Engineer: A cysteine, the only one in this site, begins a strand that lies beside a helix in our target, large ribosomal subunit protein bL28 from Maricaulis maris.

The target sequence is: MARRCELTGTGVLTGNNVSHAQNKSRRRFLPNLCDVTLASEKLGRGFKLRVAAKALRSVDHVGGLDVYLLKARDEKLSDKALKIKRDLKKAMAA

The starting nanobody is: EVQLLESGGGEVQPGGSLRLSCAASGFTFSDSAMSWYRQAPGKQREWVSVISSRGGTAYAESVKGRFTISRDNAKNTLYLQMSSLRAEDTAVYYCAKLLYQLSVSNAEYWGQGTLVTVKP

Structure prediction before any mutation:
Amino acid sequence: MARRCELTGTGVLTGNNVSHAQNKSRRRFLPNLCDVTLASEKLGRGFKLRVAAKALRSVDHVGGLDVYLLKARDEKLSDKALKIKRDLKKAMAA
Amino acid sequence: EVQLLESGGGEVQPGGSLRLSCAASGFTFSDSAMSWYRQAPGKQREWVSVISSRGGTAYAESVKGRFTISRDNAKNTLYLQMSSLRAEDTAVYYCAKLLYQLSVSNAEYWGQGTLVTVKP
Repeated sequence: MARRCELTGTGVLTGNNVSHAQNKSRRRFLPNLCDVTLASEKLGRGFKLRVAAKALRSVDHVGGLDVYLLKARDEKLSDKALKIKRDLKKAMAA
Repeated sequence: EVQLLESGGGEVQPGGSLRLSCAASGFTFSDSAMSWYRQAPGKQREWVSVISSRGGTAYAESVKGRFTISRDNAKNTLYLQMSSLRAEDTAVYYCAKLLYQLSVSNAEYWGQGTLVTVKP
């Protein structure tokens, strides 16, 4: 299975086919994935996510998972993150 | 320099209640997110609850509805009110200062822990 960021959906999944050059790229430029738990104040729970280090800094910079998800365009979110965003919007409408 | 001192642990019967306290010093408490963790014998430490510097809270599913995290910034003290305690809640409970707001995997400083035993 390919490893990818569970917020943005990007990461080691980059080409159509595995190649000699792609294999070298993966070893040299693999994103640093961190297994973290990010708390949602609105949903009142934590989410265990595997997140690229750059994405984690973005979450921290904007002040948390809720703000990050609400600011991100849906097209830039992984399927897992989009589900959390939809739950977040539902909780906000209640 | 940074010090976190937990207290309030003890033995209780199932269904009982305890209030844990954590006295904090050596940093600006009101600017920090604070969290509780627990470690049962033979298990990895697990996150229990977090409170942000602004007072927003979140809980692990196993304790939601039974535990309440709170803070008193005037007393530099973090609290965990535990109710409806079960045998599975038996653990050493740790107070922690988080490195980042609401990233509960990145505790910066830890207390020594206070033991909670729920006797069957």

Analyst: All structures and outcomes here are computational estimates, with no measurement behind them. Numbering runs sequentially along each chain, without an antibody scheme.

Engineer: What does L102Y/S103P/V104P do in the nanobody's CDR3?

Analyst: It is expected to reduce affinity. Binder L102 and V104 form backbone hydrogen bonds with target A39 and T37, whereas the mutant cannot be placed reliably. Proline lacks an amide hydrogen and restricts the backbone, so it may disrupt that pairing.

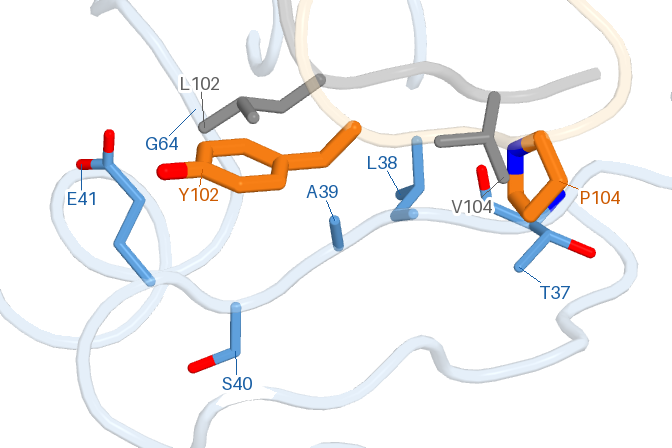
L102Y/V104P overlaid on the parent pose near target T37 and A39, with old side chains gray, new ones orange and target residues blue. The close-ups each come from a single predicted structure, whose polar contacts are dashed; the discussion ignores those that don't recur across predictions.

Engineer: And G56F/S105N?

Analyst: That is computed to be unfavorable. G56 in CDR2 grazes target E41, while binder S105 rests against target V36 and hydrogen-bonds to the T37 backbone. No dependable pose emerges to show which mutation is responsible.

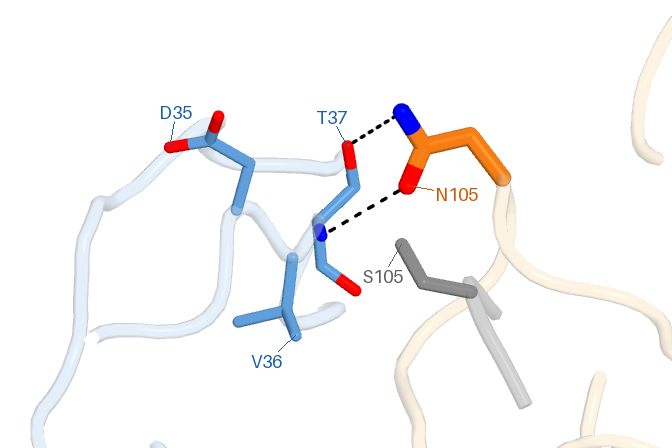
S105N beside target D35, V36 and T37.

Engineer: What about S103P/V104P alone?

Analyst: This too is expected to reduce affinity. Binder S103 only brushes the target strand, but V104 pairs with it, and the mutant's placement is uncertain. The prolines are therefore harmful even without L102Y.

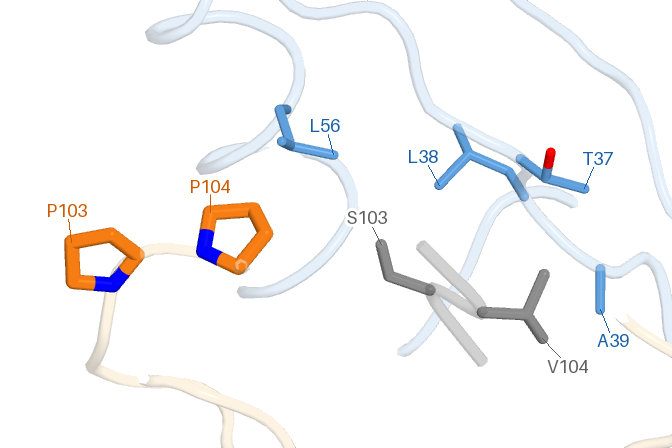
S103P/V104P overlaid on the parent pose near target T37 and L38.

Engineer: How does Y59S/V104I fare?

Analyst: It is expected to enhance affinity and becomes the parent sequence. Binder I104 keeps valine's backbone bond and packing with target T37, and its branched side chain likewise suits a strand. In CDR2, S59 loses tyrosine's backbone bond to target G44, while binder Q101 gains contacts with target D60 and G63. Neither mutation can be credited alone.

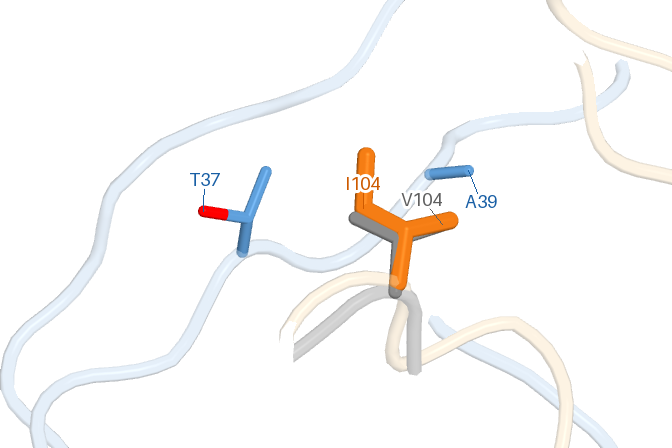
V104I beside target T37 and A39.

Engineer: What happens with Q101F/S105R/N106P?

Analyst: It is computed to be strongly unfavorable. In the parent, Q101 bonds through its backbone to target D60, S105 bonds to target T37, and N106 skims target V36. The mutant has no trustworthy pose, perhaps because of added bulk or proline's rigidity.

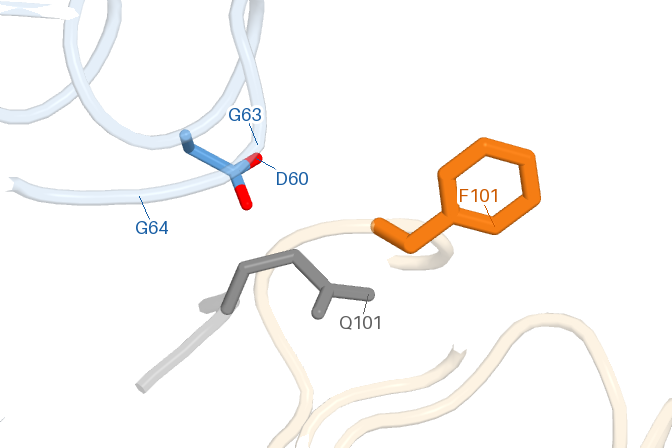
Q101F overlaid on the parent pose near target D60 and G63.

Engineer: And L102S/S103L?

Analyst: This swap is expected to enhance affinity greatly, and it is carried forward. Binder S102 gives up leucine's packing on target E41 but keeps the A39 backbone pairing, touches L38 and adds hydrogen bonds to the A39 and L65 backbones. Binder L103 packs against target V36 and L38, which serine hardly reached. The swap plausibly matches a hydroxyl to backbone groups and a leucine to a hydrophobic patch.

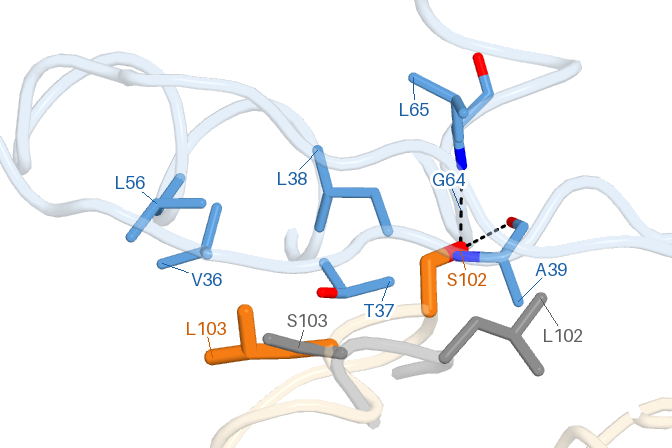
L102S/S103L among target V36, L38, A39 and L65.

Engineer: What about G56H/S102G?

Analyst: It is expected to reduce affinity sharply. Binder H56 now leans on target E41, but G102 loses serine's contacts with target L38, A39 and L65, making a backbone bond to D60 instead. Those losses may outweigh the added packing.

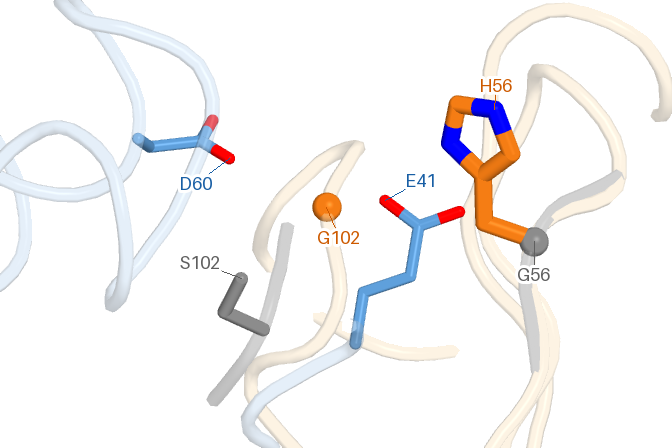
G56H/S102G near target E41 and D60, with the parent overlaid on the new pose.

Engineer: How about S52K/A58Q/Q101N?

Analyst: That is computed to be highly unfavorable. In the parent's CDR2, S52 hydrogen-bonds to target E41 and A58 sits against target G44, while binder Q101 touches target G63. The mutant cannot be positioned confidently. Lysine could complement glutamate, but longer CDR2 side chains may not fit.

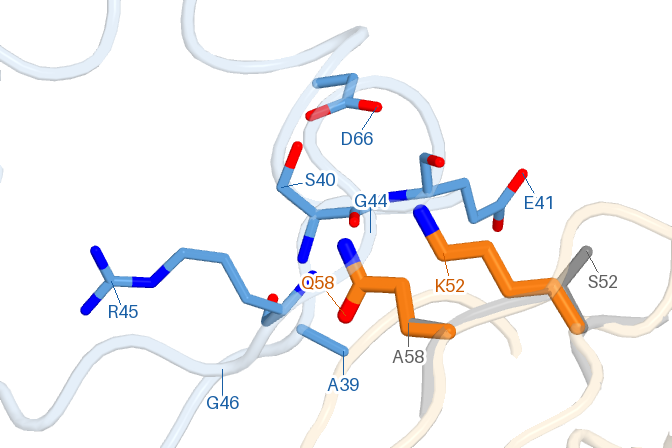
S52K/A58Q overlaid on the parent pose near target E41 and G44.

Engineer: And A58E/L103E?

Analyst: It is expected to reduce affinity substantially. Binder A58 and L103 lie against target G44 and the V36 and L38 patch, respectively, and no reliable pose remains with the glutamates. Burying charge there is probably costly.

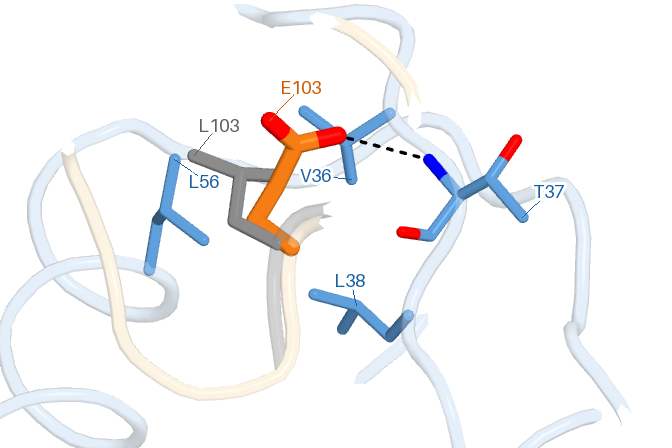
L103E beside target V36, L38 and L56.

Engineer: What does S59Y/L103S/I104P give?

Analyst: A result computed to be very unfavorable. Although binder Y59 once bonded to target G44, this mutant has no convincing placement. Serine likely forfeits the packing of binder L103, and proline may disturb I104's pairing with target T37.

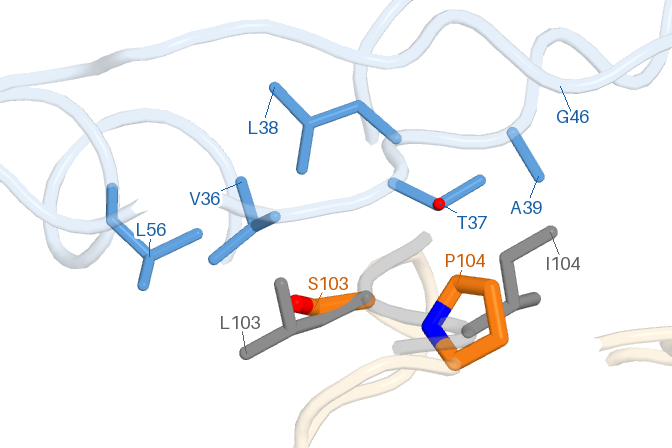
L103S/I104P along target V36, T37, L38 and A39.

Engineer: And Q101S/S102Y?

Analyst: It is expected to reduce affinity markedly. Binder S101 keeps the bond to target D60 but loses G63. Binder Y102 still pairs with target A39 and reaches E41 and G64, yet lacks serine's L38 packing and extra bonds to A39 and L65. Elsewhere, binder W47 and L103 gain contacts while Y100 loses target R57. The new contacts apparently cannot replace the old.

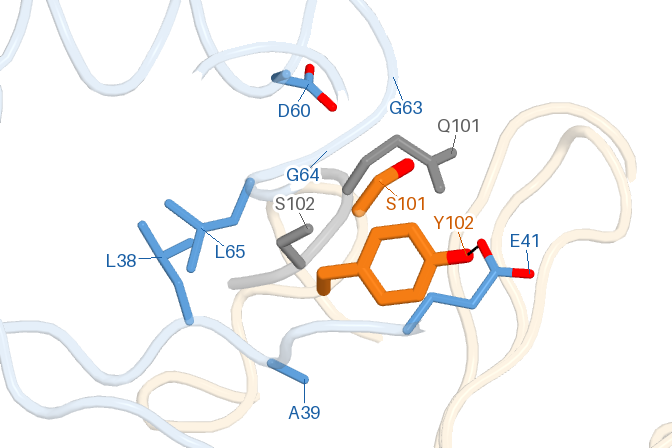
Q101S/S102Y among target A39, E41, D60 and G64.

Engineer: How does G56F/S105T compare?

Analyst: It is computed to be strongly unfavorable. Binder F56 packs against target E41, which glycine only grazed, and T105 retains the bonds to target T37 but loses V36. These modest changes do not readily explain so large a drop.

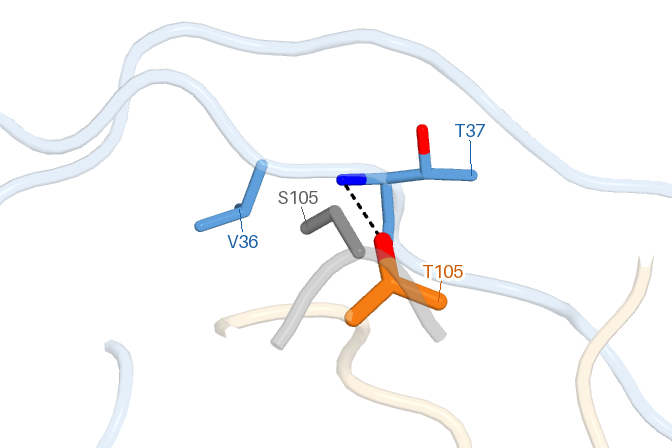
S105T beside target V36 and T37.

Engineer: What about A33G/L98N/N106I?

Analyst: It is expected to enhance affinity and becomes the parent sequence. Binder I106 packs against target C34 and V36, a nonpolar surface that asparagine scarcely met. Binder positions 33 in CDR1 and 98 in CDR3 have no persistent target contact before or after, though they could influence loop shape.

CDR3 also sits differently in this parent. L103 now pairs with target A39, I104 packs against target L38, V59 and D60, and S102 bonds to target D60. No single mutation can be assigned the shift or the gain.

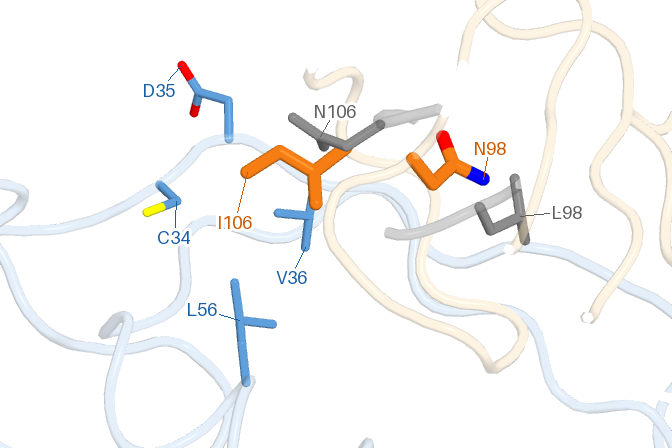
L98N/N106I with target C34, V36 and L56.

Engineer: And L103S/I104P/I106N?

Analyst: That is expected to reduce affinity greatly. It replaces binder side chains that cover the target from C34 to E41 and reach the helix at V59, leaving no credible pose. Lost hydrophobic packing and a constrained backbone could both contribute.

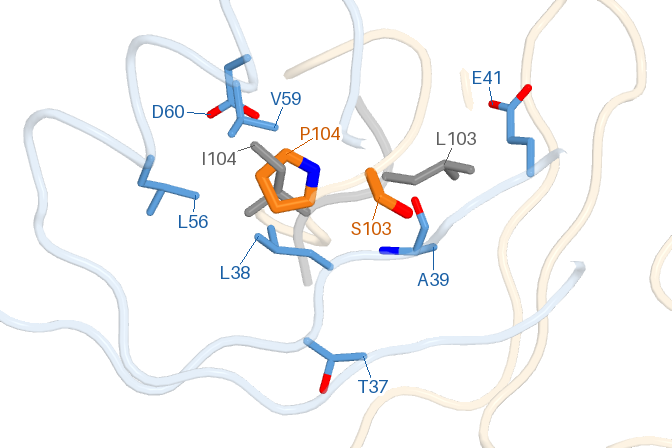
L103S/I104P near target L38, A39, V59 and D60.

Engineer: What happens with Q101D/S102F/S105G?

Analyst: It is computed to be highly unfavorable. Binder Q101 and S102 bond to target D60, and S105 pairs with target T37, but the mutant's pose is unresolved. Aspartate may repel D60, phenylalanine has no hydroxyl to offer it, and glycine may loosen the pairing.

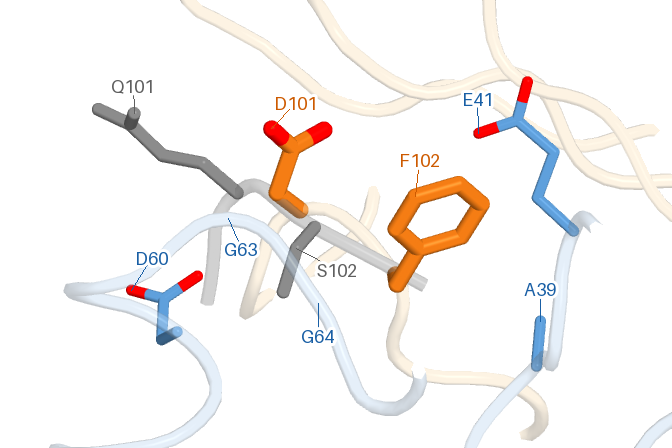
Q101D/S102F near target E41, D60 and G63.

Engineer: And L103S/S105D?

Analyst: It is expected to reduce affinity considerably. Both positions keep their backbone pairing, and binder S103 and D105 add hydrogen bonds to target E41 and T37, respectively. CDR2 gains contacts too. However, leucine's packing on E41 disappears, and binder I106 loses target C34. Polar contacts seem a poor substitute for that packing.

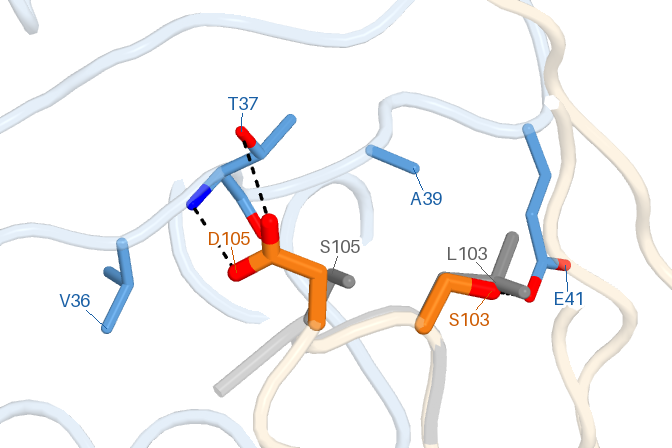
L103S/S105D beside target T37, A39 and E41.

Engineer: Which design is best overall?

Analyst: The one carrying A33G/Y59S/L98N/L102S/S103L/V104I/N106I. It has a confidently modelled interface and is predicted to bind far better than the start.

Its sequence is: EVQLLESGGGEVQPGGSLRLSCAASGFTFSDSGMSWYRQAPGKQREWVSVISSRGGTASAESVKGRFTISRDNAKNTLYLQMSSLRAEDTAVYYCAKNLYQSLISIAEYWGQGTLVTVKP

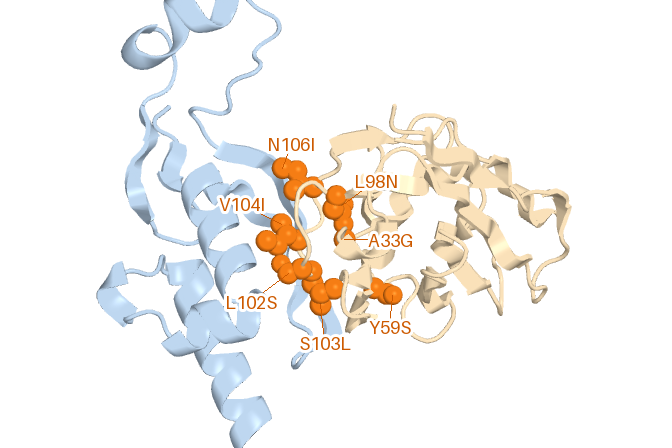
The final complex, with the target pale blue, the binder pale orange and side chains changed from the start as orange spheres.

Engineer: So what does this target want from a binder?

Analyst: The predictions favor a CDR3 that pairs with the target strand, through the backbones of binder 103 and 105 to target A39 and T37. They favor hydrophobic side chains around that pairing: L103 against target A39 and E41, I104 against L38 and V59, and I106 against C34 and V36. Serine suits binder 102 and 105, and binder Y100, Q101 and S102 engage the target helix at D60. Binder W47, R54 and K64 add support outside CDR3.

The predictions disfavor mutants with proline in this stretch of CDR3, aromatics or glycine at 102, serine or glutamate at 103, replacements for S105, or larger residues at 56 and 58. Because these mutations all come in combinations, each preference remains an inference.